# Side-chain replacements in a minibinder against a minor tail protein

The target is a minor tail protein from Hyphomicrobiales.

Target sequence: MGDYWTNPVRHPEDVGVGHIRRTVEWDDAGLVTGIPIGALEAGAIPLRAGVLVQTAFNAGTTNVLVLGSTADDDGLVTSANAAAGALGVKVGTGAQIGIPLAANTVFYAKFTQTGTAASAGKATLWVEYLNKREVEGTAFPAN

Starting binder sequence: SASEAEERRLERDIAILRRDLRENPDEGDPESQNIRRALRMLEERLREVRRENARARRQQGSQ

The predicted pose of the binder on its target:
């Protein structure tokens, strides 16, 4: 019963491009467990994502800032993308990029550090997404 | 339950975003606008989850 699809698509070409942007600092409450930076509806497509490190995070050994969801905490910006101890743009290559969201999804920025705890750090995370708002009034298969 | 865990996560997320909005209330600021949009979406989802949880608790009494 749970795998049945019955609904047609009516207006698939009416889509808009949106942007989520959030600046975080090393001591923001909740960053170590994941701080919400925005939410997208099922069917939206994250097209690009990344991190601009404006002030290097300065924990003693590793400084990793990822972007993802509860299902995949680095699904947009991975630990390989996001060495937050270095300034500049880190472009995300996470597995969710280019893939329609199967469910309404909250995206989280999560900072993981080792060594002496950071005392500085500032970064701006972004997601560029495609929103098919008109087609949301027509049932699409959630997959 | 997973639905009760989602409810608690939504409440935490909404509280964080409300605090962020108090720190940046300028309606012309794109970050403030993104926070407001996310809050509306999460608050709607929280209402849905609360209805689902209330419905689940009643199912034993209606069968």

All structures and changes in binding described here come from computation, not from measurement.

1. What happens when N34S shortens a polar side chain on the binder's second helix? Predicted binding is essentially unchanged, and the starting design remains the parent. N34 only grazes the target's H19, I20 and R21, and serine still grazes the first two, so there seems to be little at stake in the exchange.

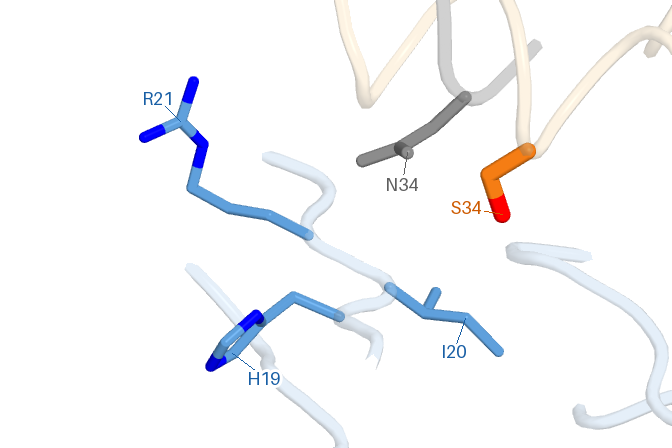
Binder replacement N34S, with the old side chain in gray, the new one in orange, and target residues H19, I20 and R21 in blue. The close-ups each come from a single predicted structure, whose polar contacts are dashed; the text goes by what most predictions agree on, which may be fewer bonds.

2. How does the second helix take N34V+A38H? Predicted affinity falls sharply, and the pair is dropped. The parent's A38 rests against target G38, whereas the variant cannot be placed reliably on the target. Alanine facing glycine allows a very close approach, which histidine might obstruct, but the valine could share the blame.

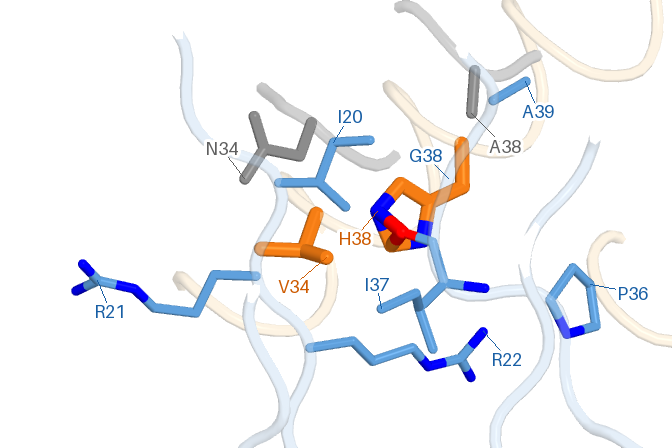
Binder replacements N34V+A38H, with target residues including I20, R21, P36 and G38.

3. What about two threonines in the first helix, D13T+I16T? This is a far poorer predicted binder, with no dependable bound structure, so the parent stays. Binder D13 and I16 both lie against target P36, and D13 also touches and hydrogen-bonds to target Y108. Threonine may reach these partners poorly and is unfavorable in helices, though the two replacements cannot be judged separately.

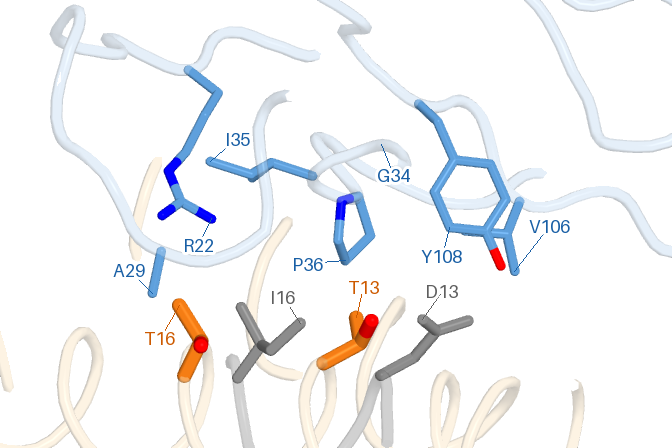
Binder replacements D13T+I16T near target G34, I35, P36 and Y108.

4. Where does R37M+E44R, on the second helix, leave the design? It comes out far ahead in the prediction and becomes the parent. R37 merely brushed target I20 and Y129, while methionine settles against target A39, L40 and E41. Binder R9 and N34 gain hydrogen bonds to the backbone of target T33 and A39, respectively, and binder M41 trades target L40 for V106. Position 44 makes no lasting contact before or after, so the flexible, nonpolar methionine is the likelier contributor, although this trial does not isolate it.

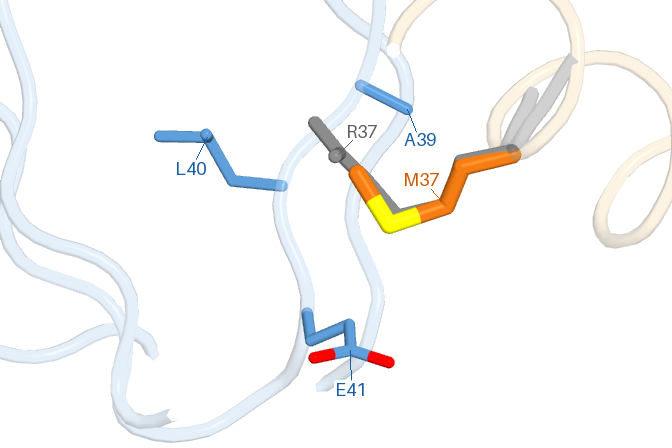
Binder replacement R37M beside target A39, L40 and E41, with the earlier binder overlaid on the variant's pose.

5. What does D13H+N34V do, with one replacement in each helix? Predicted binding is reduced, and neither is kept. H13 lies against target P36 and Y108 but hydrogen-bonds to the backbone of target G34 instead of to Y108. V34 retains target I20 and a backbone hydrogen bond with A39, and adds G38 and Y129. Elsewhere, binder R9 loses its bond to target T33, and binder L42 leaves target V106. The added packing apparently fails to repay what is lost.

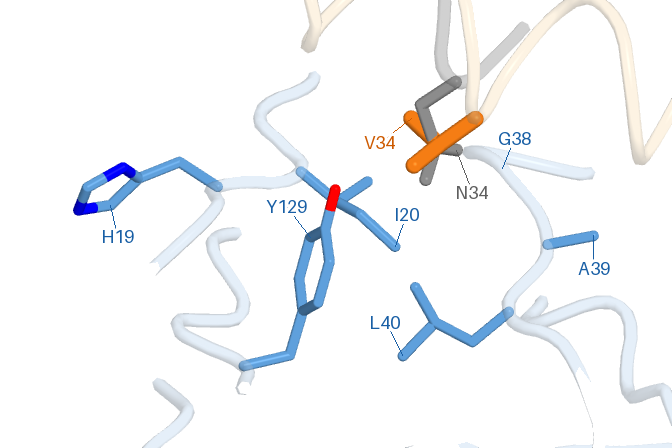
Binder replacement N34V among target I20, G38, A39 and Y129.

6. How do two ring-bearing side chains, D13F+R45H, fare? The variant scores far below the parent in predicted binding and is discarded. No reliable complex emerges. Phenylalanine cannot reproduce the hydrogen bond from D13 to target Y108, which offers one explanation. R45 has no stable partner on the target, but replacing it could still affect the second helix.

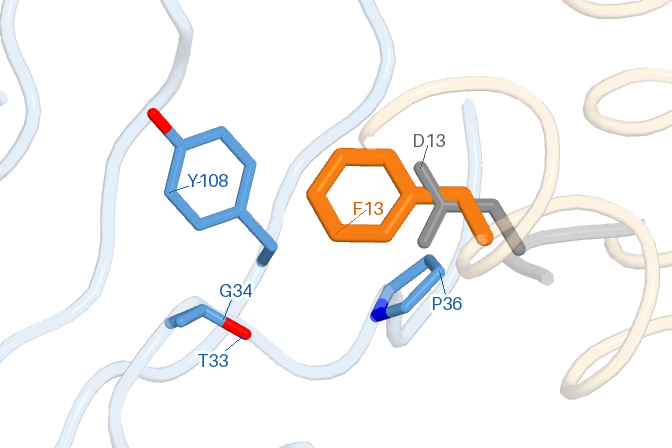
Binder replacement D13F with target T33, G34, P36 and Y108.

7. Suppose positions 13 and 34 both become glutamine, as D13Q+N34Q? Predicted affinity drops steeply, and the parent stands. Q13 still touches target P36 and bonds to Y108, while Q34 still touches target I20 and bonds to the A39 backbone. Binder R9 loses its bond to target T33 and binder M37 leaves target E41, but these contacts hardly explain so large a fall.

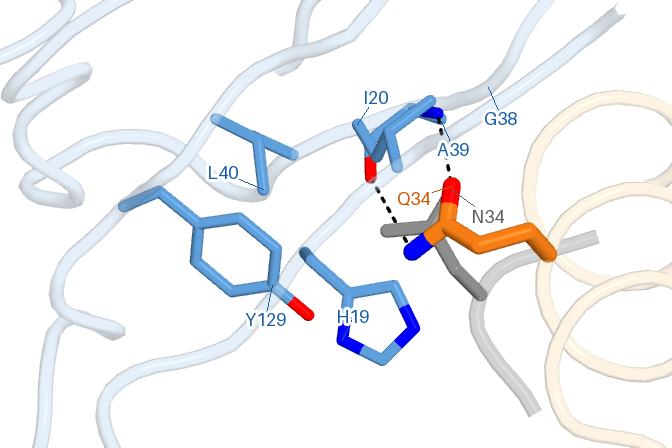
Binder replacement N34Q near target I20, G38 and A39.

8. What follows from E31L+M37E, which relocates a negative charge along the second helix? Predicted binding is greatly reduced, so the pair is set aside. Leucine touches target H19 and R21 but cannot keep E31's salt bridge to R21. Glutamate at 37 gives up methionine's packing on target A39, L40 and E41 and only skims Y129. The binder shifts, and its A38 leaves target G38. Either the lost charge pair or the lost nonpolar packing could be responsible.

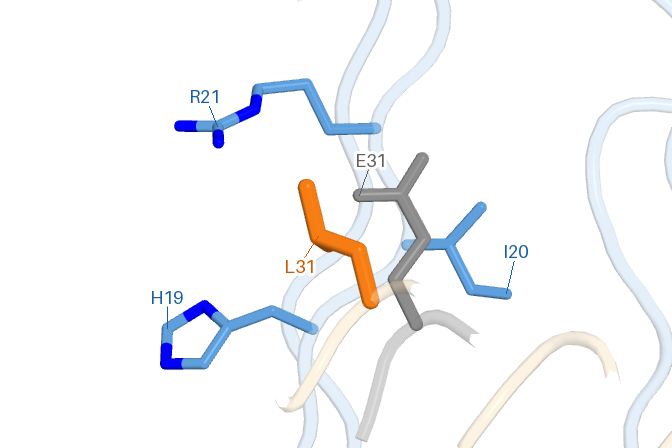
Binder replacement E31L beside target H19, I20 and R21.

9. And if the aspartate moves from one helix to the other, through D13S+N34D? The variant comes out far behind in the prediction and is not retained. It docks differently: S13 leaves target P36 and Y108 for G38 and A39, while D34 leaves target I20 and A39 and hardly reaches T70 and Y108. The original pair may therefore help set the binder's orientation.

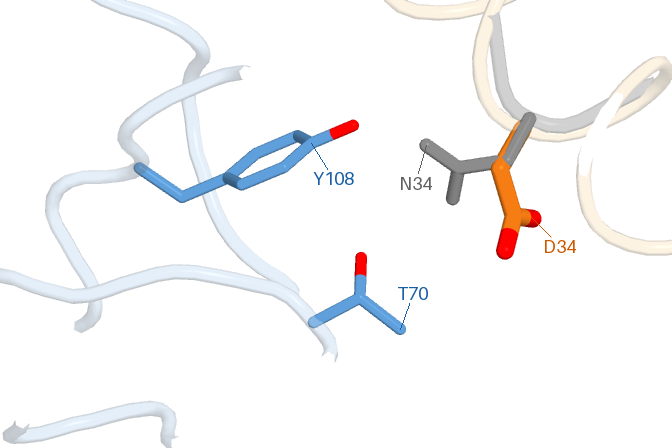
Binder replacement N34D with target T70 and Y108, the earlier binder superimposed on the variant's pose.

10. How does N34S behave now that the parent carries M37 and R44? Predicted affinity stays about level, and asparagine is retained. Serine keeps the contact with target I20 but bonds to the backbone of R21 instead of A39. As the binder shifts, its E31 gives up the salt bridge with target R21 for contact with R22 and a bond to the T23 backbone. The gains and losses seem to cancel.

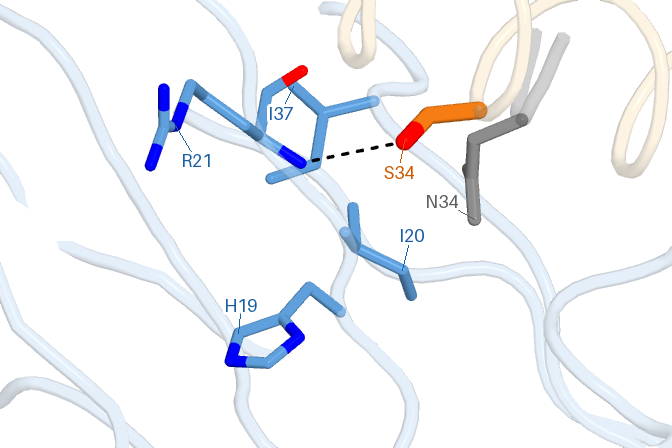
Binder replacement N34S near target H19, I20, R21 and I37, the earlier binder overlaid on the variant's pose.

11. What is the effect of L42Y alone? It gives a much poorer predicted binder, and leucine stays. L42, on the second helix, makes a nonpolar contact with target V106, whereas the tyrosine variant finds no convincing placement. A larger, rigid ring with a polar tip probably does not fit the space that leucine occupies.

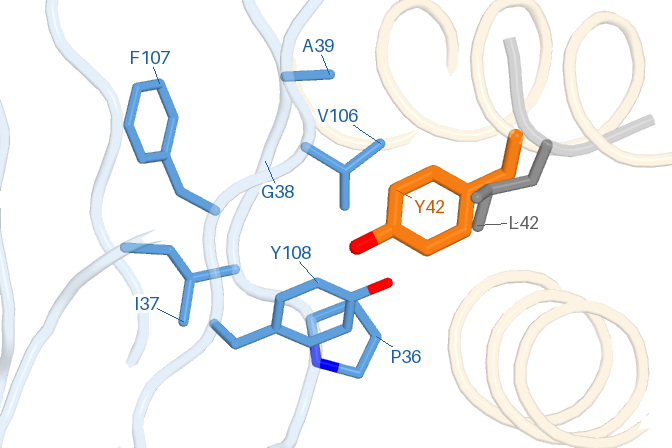
Binder replacement L42Y with target residues including P36, G38, V106 and Y108.

12. How does D13M+N34Q compare with the parent? Predicted affinity falls a long way, and the pair is dropped. Methionine lies against target P36 and Y108 without aspartate's hydrogen bond, and binder R12 loses its bond to target T33. Q34 preserves asparagine's contacts with target I20 and A39. Weaker polar anchoring of the first helix is plausible, but both variants containing Q34 fare badly, so glutamine may contribute too.

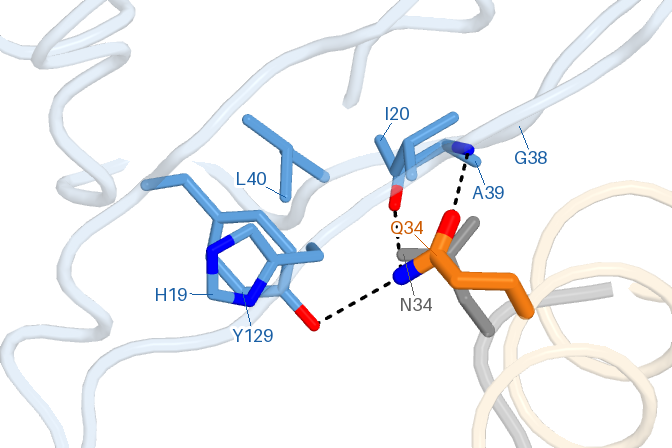
Binder replacement N34Q alongside target I20, G38, A39 and Y129.

13. What comes of M37I, one nonpolar side chain for another? Predicted binding is reduced, so methionine is kept. Where M37 spans target A39, L40 and E41, isoleucine scarcely reaches A39. Binder R9 and R12 also lose their bonds to target T33, and binder M41 leaves target V106. Being nonpolar is apparently not enough here, and methionine's longer, unbranched shape seems to matter.

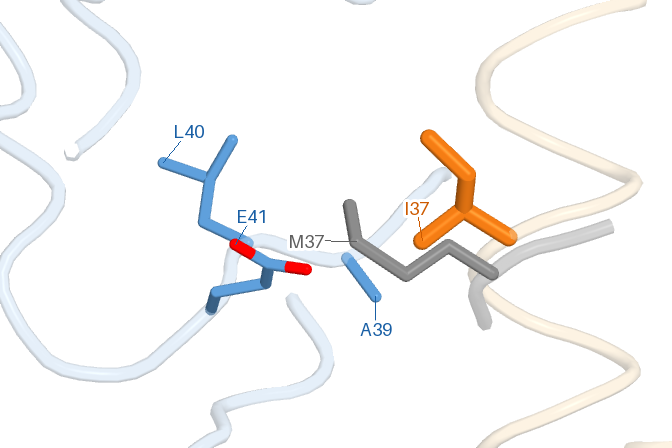
Binder replacement M37I beside target A39, L40 and E41.

14. What if arginine returns alongside a serine, in N34S+M37R? The variant comes out behind in the prediction, leaving the parent in place. The binder shifts, S34 makes only glancing contacts, and R37 hydrogen-bonds to target Y129 in place of methionine's packing on A39, L40 and E41. Since N34S alone is neutral in this parent, the loss points to position 37, where a polar link seems a poor substitute for that packing.

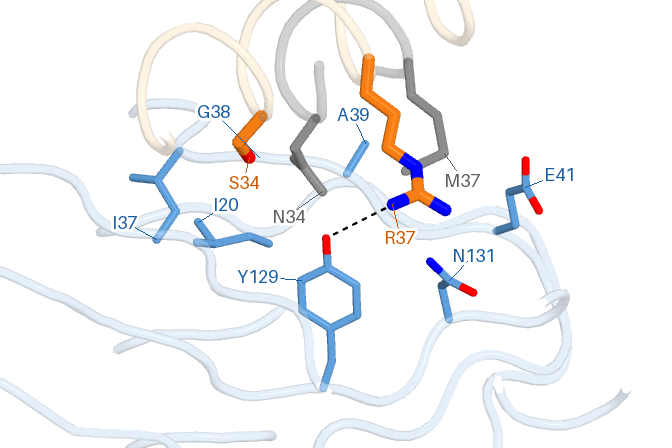
Binder replacements N34S+M37R with target residues including I20, A39, E41 and Y129.

15. What does trimming a first-helix side chain with L17A do? Predicted affinity rises, and this variant becomes the parent. Leucine rested on target P36, which alanine only brushes, and binder D13 loses its P36 contact as well. Meanwhile binder E31 moves its salt bridge from target R21 to R22 and gains a bond to the T23 backbone. Removing bulk may let the helices settle more favorably, with the benefit appearing away from the replacement itself.

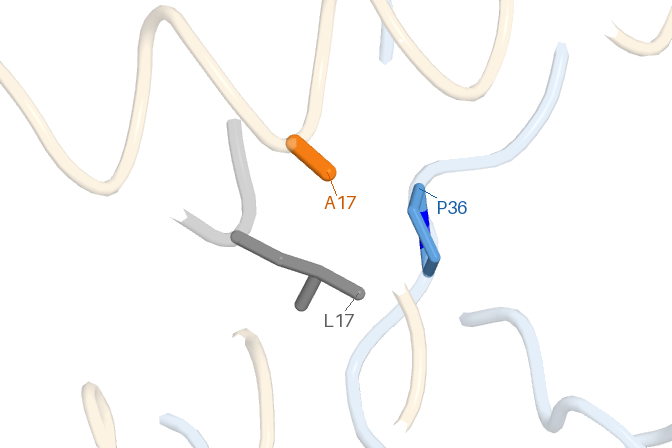
Binder replacement L17A next to target P36.

16. How do two serines on the second helix, E31S+A38S, turn out? Predicted binding is sharply reduced, with no trustworthy bound structure, and neither is carried forward. Serine lacks the charge and reach with which E31 engages target R22 and T23. At 38 it adds a hydroxyl where alanine fits closely against target G38. Either change could be costly.

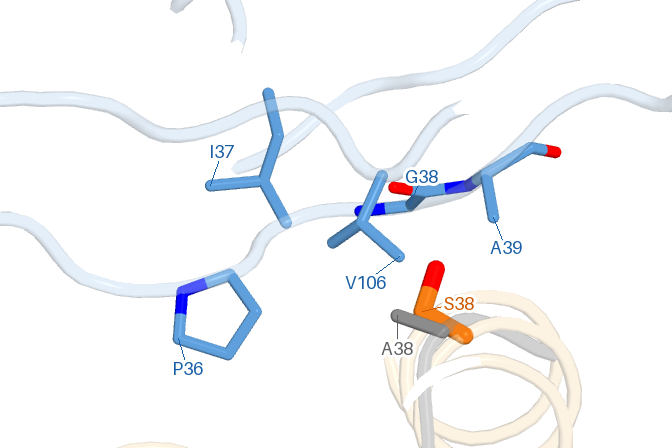
Binder replacement A38S near target P36, G38 and V106, with the variant superimposed on the parent's pose.

17. Where does N34S+Q60G stand against this parent? It is a better predicted binder and takes over as the parent. Like N34 in the design it replaces, serine touches target I20 and bonds to the R21 backbone. Binder P30 gains contact with target R21, and binder E31 with R21 and T23, though E31's salt bridge and binder M37's contact with target A39 are lost. Position 60, near the binder's end, has no lasting target contact either way. The smaller serine may permit a closer approach, but its share cannot be separated from the glycine's.

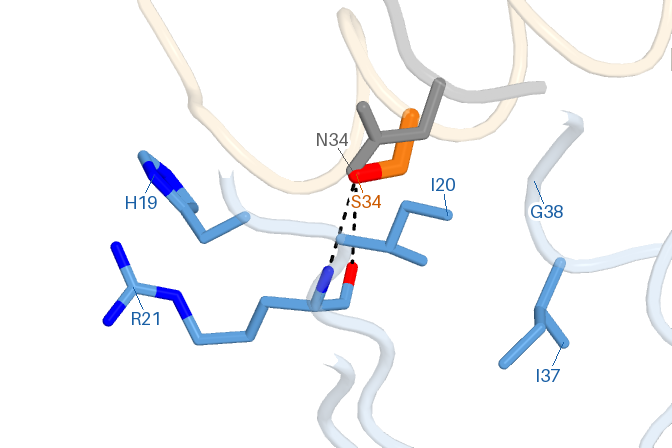
Binder replacement N34S among target H19, I20, R21, I37 and G38.

18. What happens when I35T makes a second-helix side chain smaller and more polar? Predicted binding is about the same, and the parent keeps isoleucine. I35 lies against target R22, while threonine only skims R22 and I37. That packing therefore seems to contribute little.

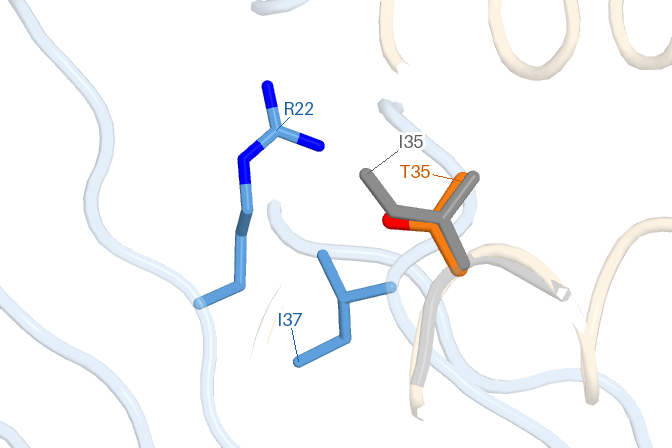
Binder replacement I35T beside target R22 and I37.

The best design overall comes from trial 17. It carries L17A+N34S+R37M+E44R+Q60G and is a far better predicted binder than the starting design, with a confidently modelled interface.

Final binder sequence: SASEAEERRLERDIAIARRDLRENPDEGDPESQSIRMALRMLERRLREVRRENARARRQGGSQ

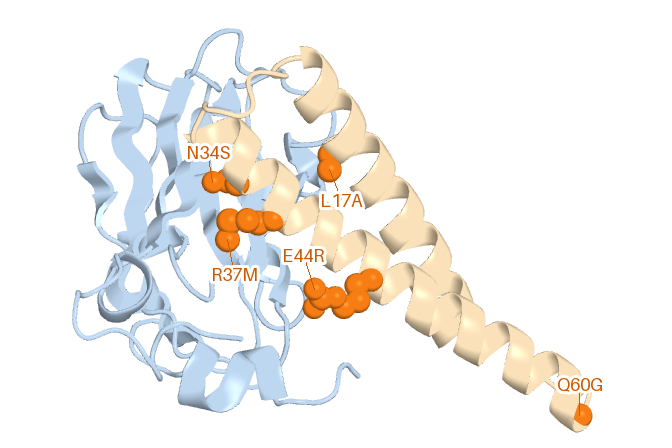
The whole final complex, with the target in pale blue, the binder in pale orange and the side chains that differ from the start as orange spheres.

What, then, does this target want from a binder? On the first helix, the predictions favor polar anchors around a nonpolar contact: R12 bonding to target G30, T33 and G34, D13 bonding to target Y108, D20 pairing with target R22, and I16 resting on target I35 and P36. They prefer alanine to leucine at 17. Every variant lacking D13 has lower predicted affinity, although each also carries a second replacement.

On the second helix, they favor a long acidic side chain at 31, along target R21 to T23, and a compact polar one at 34, beside target I20. Methionine is preferred at 37, where it finally lies against target I20 and Y129. The binder's small A38 fits against target P36 and G38, while its nonpolar M41 and L42 cover target V106 and nearby residues.

The predictions argue against tyrosine at binder position 42 and isoleucine or arginine at 37. Less certainly, because these replacements come only in pairs, they discourage removing D13 or E31, enlarging A38, and placing threonine at 16, glutamate at 37, or valine, glutamine or aspartate at 34.